A minibinder against a phage tail assembly protein

The target was a phage tail assembly protein from Pseudomonadota.

Target sequence: MNQTHSQQIIAGHITVQLRQATTFNGVLRDSLTLRAPLVRDIRNAQRLTSDETEREMQLFASLAEVSVAELEGMAWRDYRRLQEAYFRLAADDDTGAGPTAPIAATAG

The starting design was a helical minibinder of 81 residues: QILPFYFNIFFFSAYLLRSIKRLHRESGLSLEEAKRILRRARRELAKGMPPDQQRMLRWYIRILMEILEEYFGAEEEAEAD

Structure prediction before any mutation:
């Protein structure tokens, strides 16, 4: 369990505290919860666009059940915390979350 | 084939982090060795990438290094009693 800048996985989710409250689904929130990605989530994001930045936002929108437009309204440092949360969820061995299967290992 | 059109740096970064943590547990990979692996991966994957993809790759590798530093640092603190 990491302490500094760490985000804890609880029941396959990470709740990201937002330094700048942002409206999601019509509600002003100071936190946002990501679930661990499933293979389906990754495949769906890859099909939606070839642009890597848009693909990332589509994935986060699905994992947090919000819209891309709402993510675009976040403060950058809060968005960076979503990126960190995703990497922690995707790299965790114990969650039973959707695999970070070697999609990149088949690159080529 | 330089970089397939569907290669996903974001998802590969998660796989790389998982693999490094596994190597540490199974083979005693050090933090410095892990950083060398990340720097090498950044260098090799950047070949043939457009500039915007290279910037994204550098950003993701920086995040992975921060996560690994926390991971290795936490283990050192847990052993220091």
């Amino acid at each position: 369990m990491n302490q500094t800048h760490s985000q804890q996985i609880i029941a396959g989710h990470i709740t990201v505290q937002l330094r700048q409250a942002t409206t999601f689904n019509g509600v002003l929130r100071d936190s946002l919860t990501l679930r661990a990605p499933l293979v389906r989530d990754i495949r769906n994001a890859q099909r939606l666009t070839s642009d890597e930045t848009e693909r990332e936002m589509q994935l986060f929108a699905s994992l947090a059940e919000v819209s891309v437009a709402e993510l675009e309204g976040m403060a950058w440092r809060d968005y960076r915390r979503l990126q960190e949360a995703y990497f922690r969820l995707a790299a965790d061995d114990d969650t039973g979350a959707g695999p970070t299967a070697p999609i990149a290992a088949t690159a080529g | 084939q330089i970089l397939p059109f569907y290669f996903n740096i974001f998802f590969f970064s998660a796989y790389l982090l998982r693999s490094i943590k596994r190597l540490h547990r199974e083979s005693g990979l050090s933090l410095e060795e892990a950083k060398r692996i990340l720097r090498r991966a950044r260098r090799e994957l950047a070949k043939g990438m457009p500039p915007d993809q290279q910037r994204m790759l550098r950003w993701y590798i920086r995040i992975l290094m921060e996560i690994l530093e926390e991971y290795f640092g936490a283990e050192e603190e847990a052993e220091a009693d």

The site lay mostly on the target's helices. Target residues I42, L59, F60, Y86, F87 and A91 offered a largely nonpolar surface, accompanied by the acidic E52, E56, E84 and D93 and the basic R80 and R88. The binder met this site with its first and third helices. All structures and effects on binding described here were computed by a predictive model, and none was measured in a laboratory. Each trial applied one or more mutations to the running best, which at the outset was the starting design.

Trial 1. The mutations were P4->V/L17->K/R25->V. Binder P4 lay in the opening loop without a lasting target contact, while in helix 1, L17 rested against target A91 and R25 formed a salt bridge with target D93. The variant ranked lower than the starting design and was set aside. It could not be placed reliably on the target, so its contacts were unknown. A charge at a nonpolar contact and the removal of an ion pair were both plausible costs.

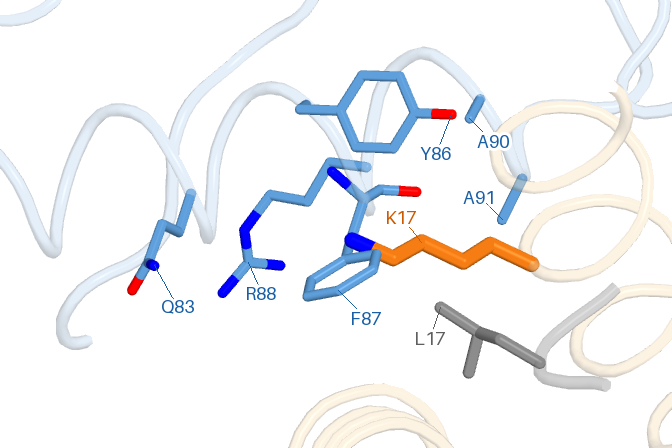
L17->K near target F87, A90 and A91, with the old side chain in gray, the new one in orange and target residues in blue. In every panel, a dashed line is a polar contact in that particular model; the text follows the consensus of the predictions, so the two can differ.

Trial 2. In L17->K/E66->R/E70->L, the leucine touching target A91 changed along with two glutamates of helix 3. Binder E66 had paired with target R80 while lying near the like charge of target E84, and binder E70 had made a hydrogen bond to target S6 and a salt bridge with target R88. Predicted binding was weaker, and no dependable arrangement of the complex emerged. Arginine might have suited target E84, but any benefit was apparently outweighed by the lysine, the removal of the salt-bridging glutamates, or both.

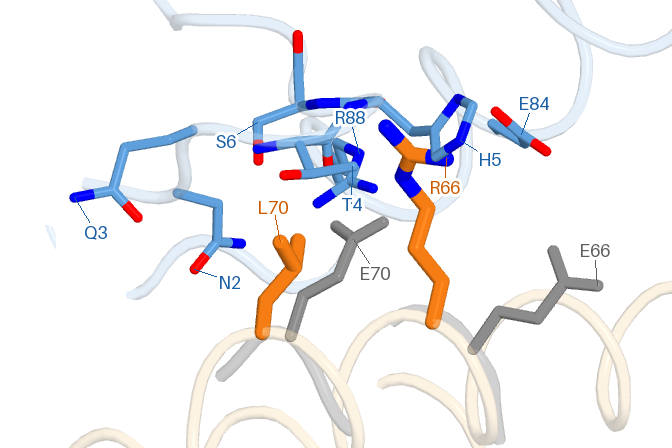
E70->L and E66->R, with target S6, E84 and R88.

Trial 3. L64->N/I67->V altered two helix 3 residues, which had lain against target F87 and R88 respectively. This design ranked lower, and its position on the target was uncertain. A polar asparagine is a poor substitute for leucine beside a phenyl ring, and valine has less reach than isoleucine, so either could have loosened the packing.

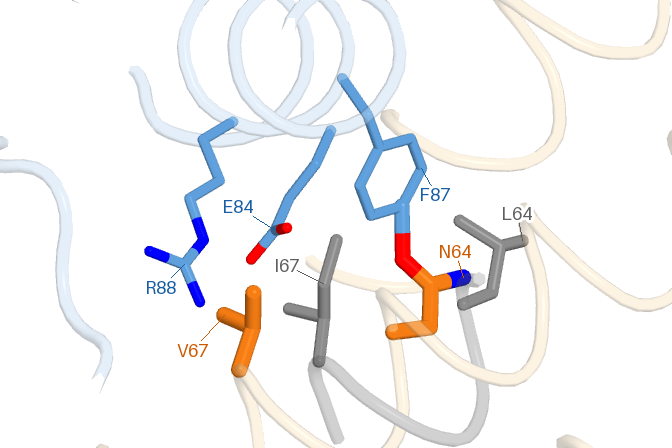
I67->V and L64->N, with target E84, F87 and R88.

Trial 4. The single mutation N8->V changed a loop residue that only grazed target Q46, E52 and R55. Predicted binding weakened, with no trustworthy bound structure to inspect. Such light contacts did not explain the loss, although asparagine may have suited the polar surroundings, or the turn into helix 1, better than a nonpolar side chain.

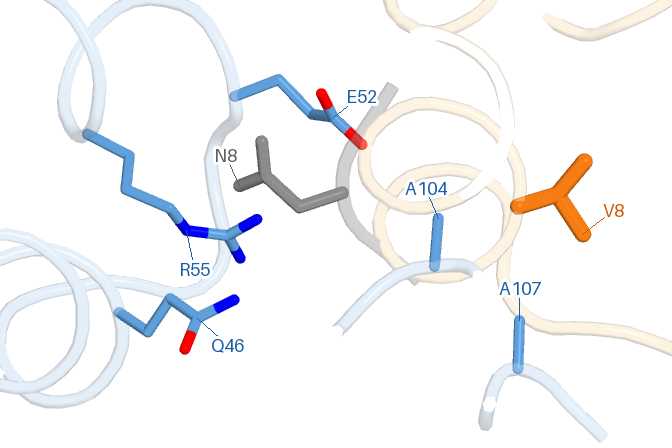
N8->V, with target Q46, E52 and R55.

Trial 5. The next combination was Y6->F/F11->Y/E70->Q. Binder Y6, in the loop, had brushed target Q46; binder F11, in helix 1, had nestled among target I42, Q46, L59 and Y86; and binder E70 had engaged target S6 and R88. The variant ranked lower and had no well-defined placement. Glutamine could not preserve a salt bridge, and the added hydroxyl at position 11 may have been hard to accommodate, but the effects could not be separated.

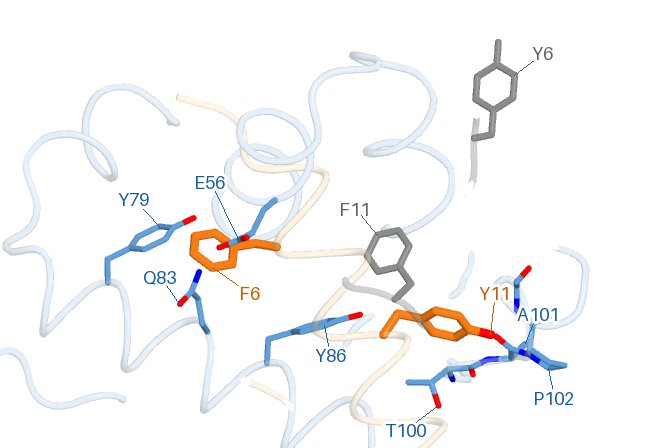
F11->Y and Y6->F, with target E56, Y79, Q83 and Y86.

Trial 6. Y6->Q/F11->I/R18->Y replaced the same two aromatic residues together with binder R18, which had touched target A91 from helix 1 and paired with target D93. Predicted binding was weaker, leaving the starting design as the running best. The new contacts could not be established. Removing the charge that complemented target D93 was one possible cause, and the shape of a beta-branched isoleucine at binder position 11 was another.

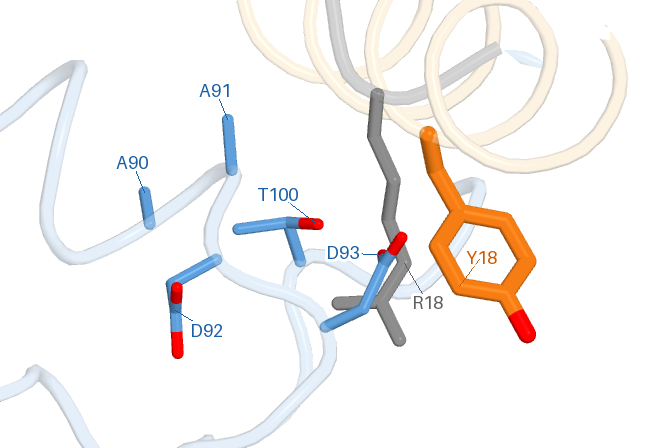
R18->Y, with target A91, D92 and D93.

Trial 7. F10->L/Y15->L exchanged two aromatic residues of helix 1 for leucine. Binder F10 had sat against target E56, L59, F60, Y86 and F87, whereas binder Y15 had only skimmed target T100. The design ranked far higher and became the running best. L10 retained contact with target E56, Y86 and F87, and L15 had no persistent partner. The contacts alone did not account for so large a gain. Leucine may have fitted the central surface more easily than a rigid ring, though neither mutation was tested alone.

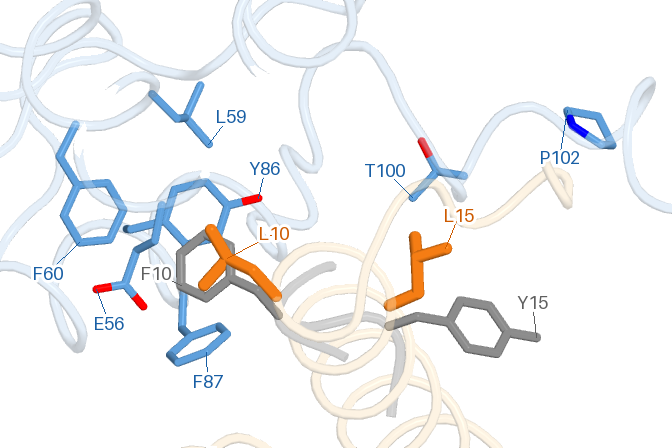
F10->L and Y15->L, with target E56, L59, F60, Y86, F87 and T100.

Trial 8. Helix 3 received Q53->R/M56->R/W59->R/I63->M. Binder Q53 had had no regular partner, and M56 had touched target E52. Binder W59 had lain against target W76 and hydrogen-bonded to target Q83, while binder I63 had contacted target Q83, E84 and F87. Predicted binding was stronger, and all four mutations were carried forward. R53 formed a salt bridge with target E52, and R56 lay along target E52 and T53, hydrogen-bonding to the latter. R59 kept the contact with target W76 but not the hydrogen bond, M63 additionally reached target R80, and binder F11 regained contact with target L59. Positive charge near the acidic E52 offered a likely explanation, although the gain belonged to the set as a whole.

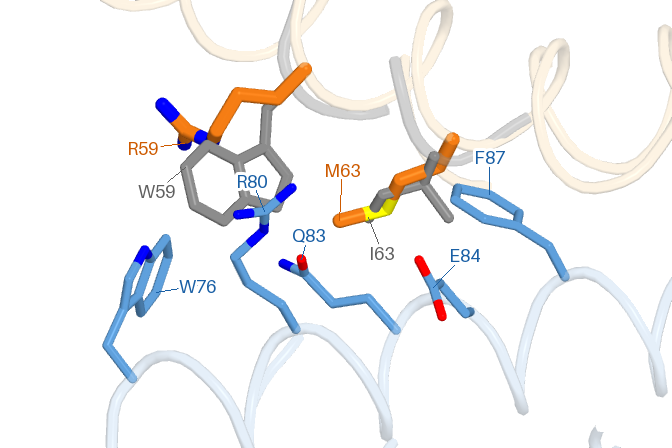
I63->M and W59->R, with target W76, R80, Q83, E84 and F87.

Trial 9. E76->Q removed a charge from the far end of helix 3, at a position with no sustained target contact. Predicted binding was essentially unchanged, and the mutation was not kept. The glutamine also stayed clear of the target, consistent with a position that contributed little to recognition.

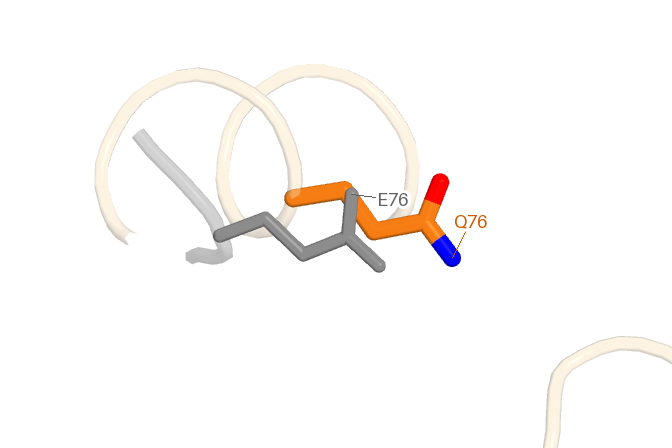
E76->Q, with no target residue near enough to be drawn.

Trial 10. H24->I changed a helix 1 residue that likewise had no regular contact with the target. The variant ranked far lower and could not be positioned with any certainty. Interface contacts did not explain this result. The histidine may have supported the binder's own fold in a way that isoleucine could not.

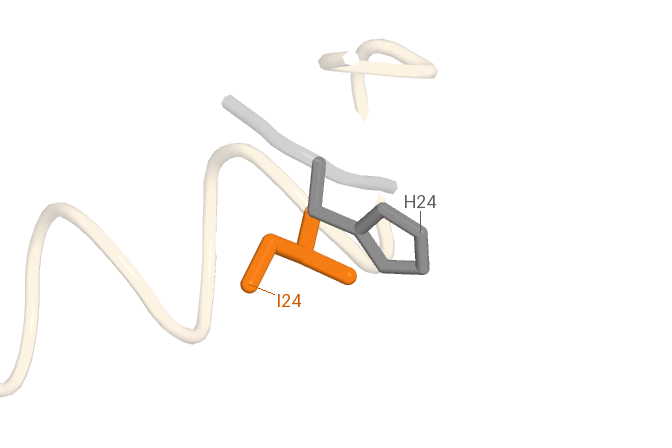
H24->I, with no target residue within drawing range.

Trial 11. Q1->N/I2->L/Y6->F/E70->W combined three loop mutations with one in helix 3. Binder Q1 and I2 had been free of lasting contacts, Y6 had lightly touched target R55, and E70 had lain against target S6 while pairing with target R88. Predicted binding was much weaker. The binder shifted, none of the three new loop residues engaged the target, and W70 only grazed target R88. Binder I9 also lost its packing and backbone hydrogen bond with target E52. Loss of the salt bridge was a reasonable suspect, though it was not isolated.

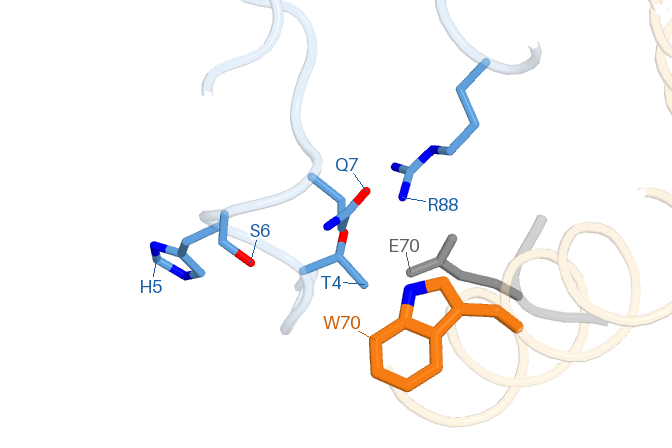
E70->W, with target S6, Q7 and R88.

Trial 12. L64->M replaced the helix 3 leucine that rested on target F87 with another nonpolar residue. The design ranked lower. M64 made no stable target contact, and binder F11 lost target L59, although binder A14 gained a contact with target A90. Since this mutation stood alone, it suggested that nonpolar character was not sufficient here and that leucine's branched shape mattered.

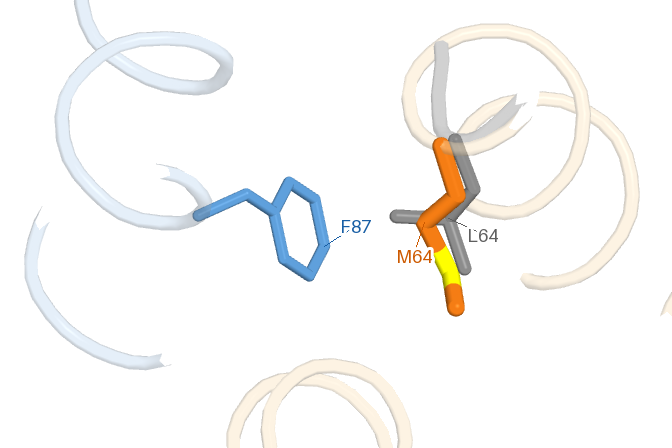
L64->M beside target F87.

Trial 13. I37->F/L64->V changed that same leucine along with a helix 2 residue that lay outside the interface. Predicted binding was weaker than for the running best. F37 remained away from the target and V64 scarcely reached target F87. Binder I9 lost its backbone hydrogen bond to target E52, and binder F11 lost target L59. Valine was probably too short, in keeping with a preference for leucine at position 64, but an effect of F37 on the fold could not be excluded.

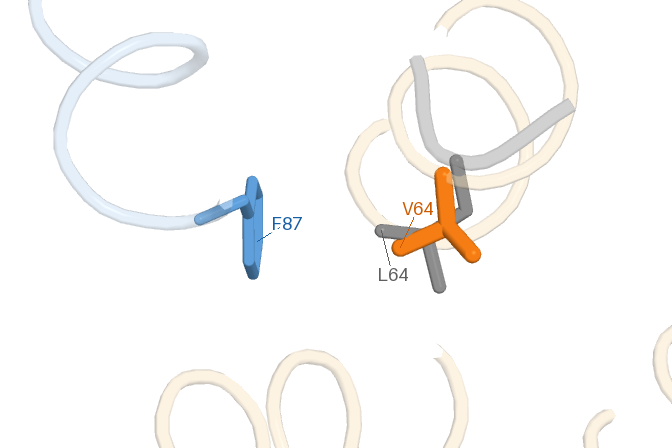
L64->V beside target F87.

Trial 14. The mutations were L3->I/N8->F/A14->G. In the binder's loop, L3 had had no consistent partner and N8 had brushed target E52; in helix 1, A14 had lightly touched target Y86, F87, A90 and A91. The variant ranked far lower, with no reliable model of the bound state. Glycine tends to destabilize helices and may have done so directly over the site. The result also agreed with trial 4, in which a nonpolar replacement for N8 was unfavorable by itself.

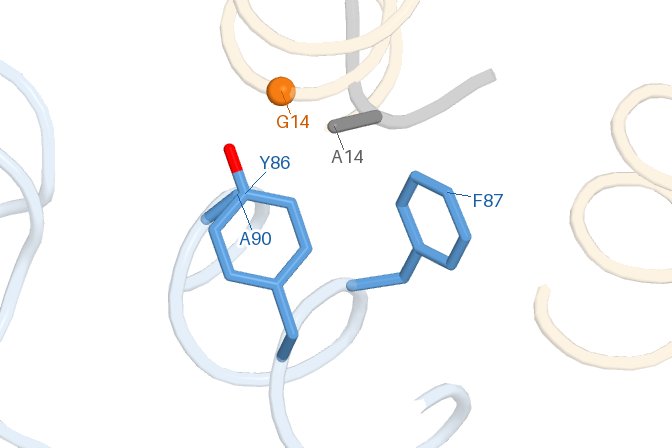
A14->G, with target Y86, F87 and A90.

Trial 15. L17->Q placed a neutral polar side chain where the helix 1 leucine had contacted target F87 and A91. Predicted binding became much weaker, and the geometry of the complex was unresolved. An amide probably made a poor partner for these nonpolar groups. The same reasoning fitted the lysine of trials 1 and 2, but here the loss could be assigned to position 17 alone.

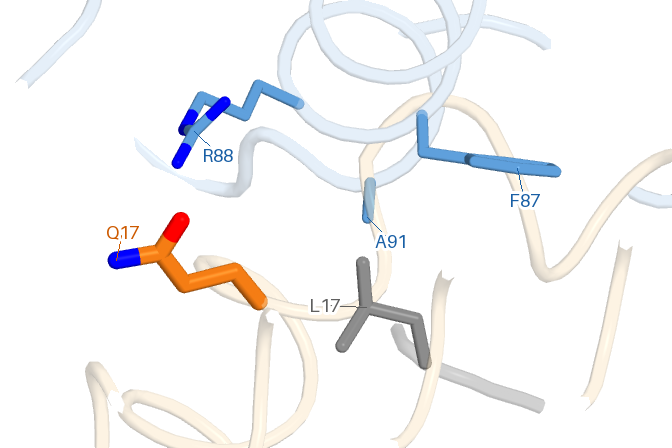
L17->Q, with target F87, R88 and A91.

Trial 16. F5->P/Y6->I/E66->D/E70->R altered the loop and helix 3. Binder F5 had made no lasting contact, Y6 had skimmed target R55, E66 had sat near the like-charged target E84, and E70 had engaged target S6 and R88. The design ranked far lower. The binder moved, leaving P5, I6 and D66 without regular partners and R70 in marginal contact with target E84, while binder R56 lost its packing against target E52 and T53. Reversing the charge opposite target R88 plausibly contributed, although the other mutations may have shared the cost.

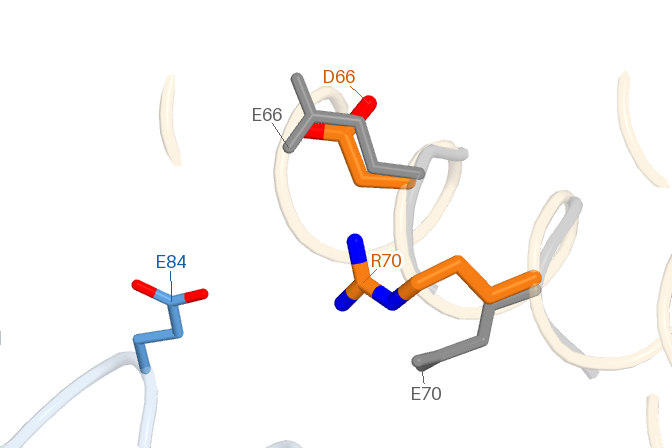
E70->R and E66->D, with target E84.

Trial 17. In I9->L/F11->L/L68->A, binder I9 had lain against target E52 at the start of helix 1 and made a backbone hydrogen bond with it. Binder F11 had contacted target I42 and L59, and binder L68, in helix 3, had had no persistent target contact. Predicted binding was stronger, and this variant became the running best. L9 only brushed target E52, L11 kept target I42, and A68 stayed out of the interface. These reduced contacts did not explain the gain, which may have reflected a change in how the binder's helices settled.

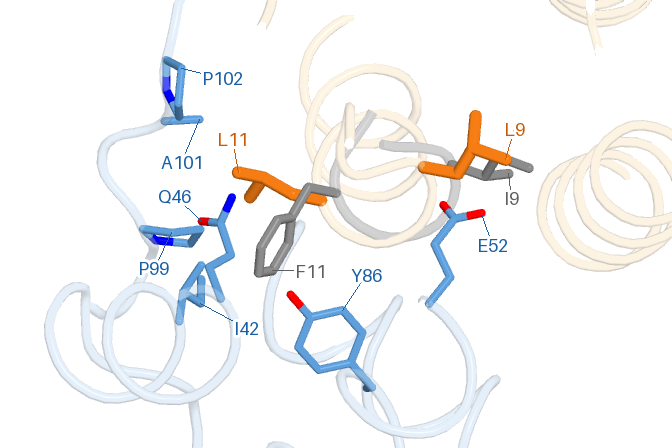
F11->L and I9->L, with target I42, Q46, E52 and Y86.

Trial 18. L11->E put an acidic side chain in place of the new leucine, which had rested against target I42. The design ranked higher, and the mutation was retained. The binder shifted, with E11 lying against target I42 and Y86 and hydrogen-bonding to Y86. Glutamate probably suited this spot because its methylene groups could preserve nonpolar contact while its carboxylate accepted a hydrogen bond from the tyrosine hydroxyl.

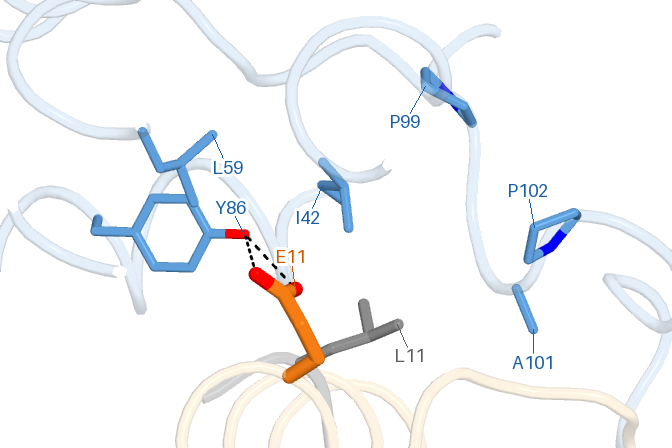
L11->E, with target I42, L59 and Y86.

Trial 19. Y6->R/R56->Q/Y60->R/Y71->F changed a loop residue that grazed target Q46 and three residues of helix 3. Binder R56 had formed a salt bridge with target E52 and a hydrogen bond to target T53. Binder Y60 had hydrogen-bonded to target E56 and touched target F87, while binder Y71 had had no regular partner. Predicted binding was much weaker, and the running best stood. In the shifted complex, R60 paired with target E56 and still touched target F87, but Q56 hardly reached target E52, binder E11 lost its packing against target Y86, and R6 and F71 did not engage. The new salt bridge apparently could not offset the losses elsewhere.

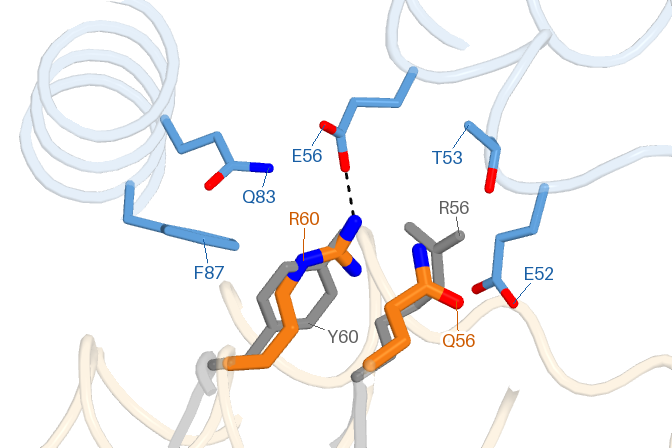
Y60->R and R56->Q, with target E52, T53, E56 and F87.

The best design overall came from trial 18 and ranked far higher than the starting design. It carried I9->L/F10->L/F11->E/Y15->L/Q53->R/M56->R/W59->R/I63->M/L68->A, and its interface was predicted with confidence.

Final sequence: QILPFYFNLLEFSALLLRSIKRLHRESGLSLEEAKRILRRARRELAKGMPPDRQRRLRRYIRMLMEIAEEYFGAEEEAEAD

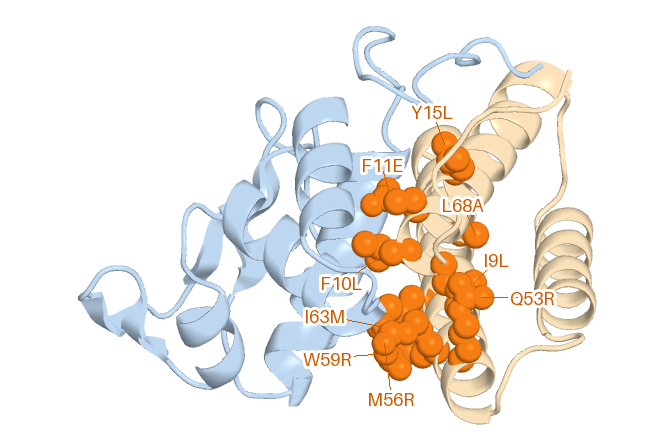
The whole final complex, with the target in pale blue, the binder in pale orange and the side chains that differ from the start as orange spheres.

The predictions favored a binder that surrounded target F87 with well-fitted, largely nonpolar side chains. Binder L10, L17, Y60, M63 and L64 did this, together with the small S13, and Y60 also hydrogen-bonded to target E56. Single mutations supported leucine at positions 17 and 64, whereas L10 and M63 were favored only as parts of combinations. At binder position 11, a glutamate that lay against target I42 and hydrogen-bonded to target Y86 was preferred to leucine.

Around this core, the favored designs offered complementary charges: binder R53 and R56 for target E52, binder R25 for target D93, and binder E70 for target R88. Every variant that replaced one of these ranked lower, though always with other mutations present. The predictions argued against polar residues at binder position 17, methionine or shorter side chains at 64, and nonpolar replacements for binder N8. They also disfavored isoleucine in place of binder H24, even though that position made no lasting contact with the target.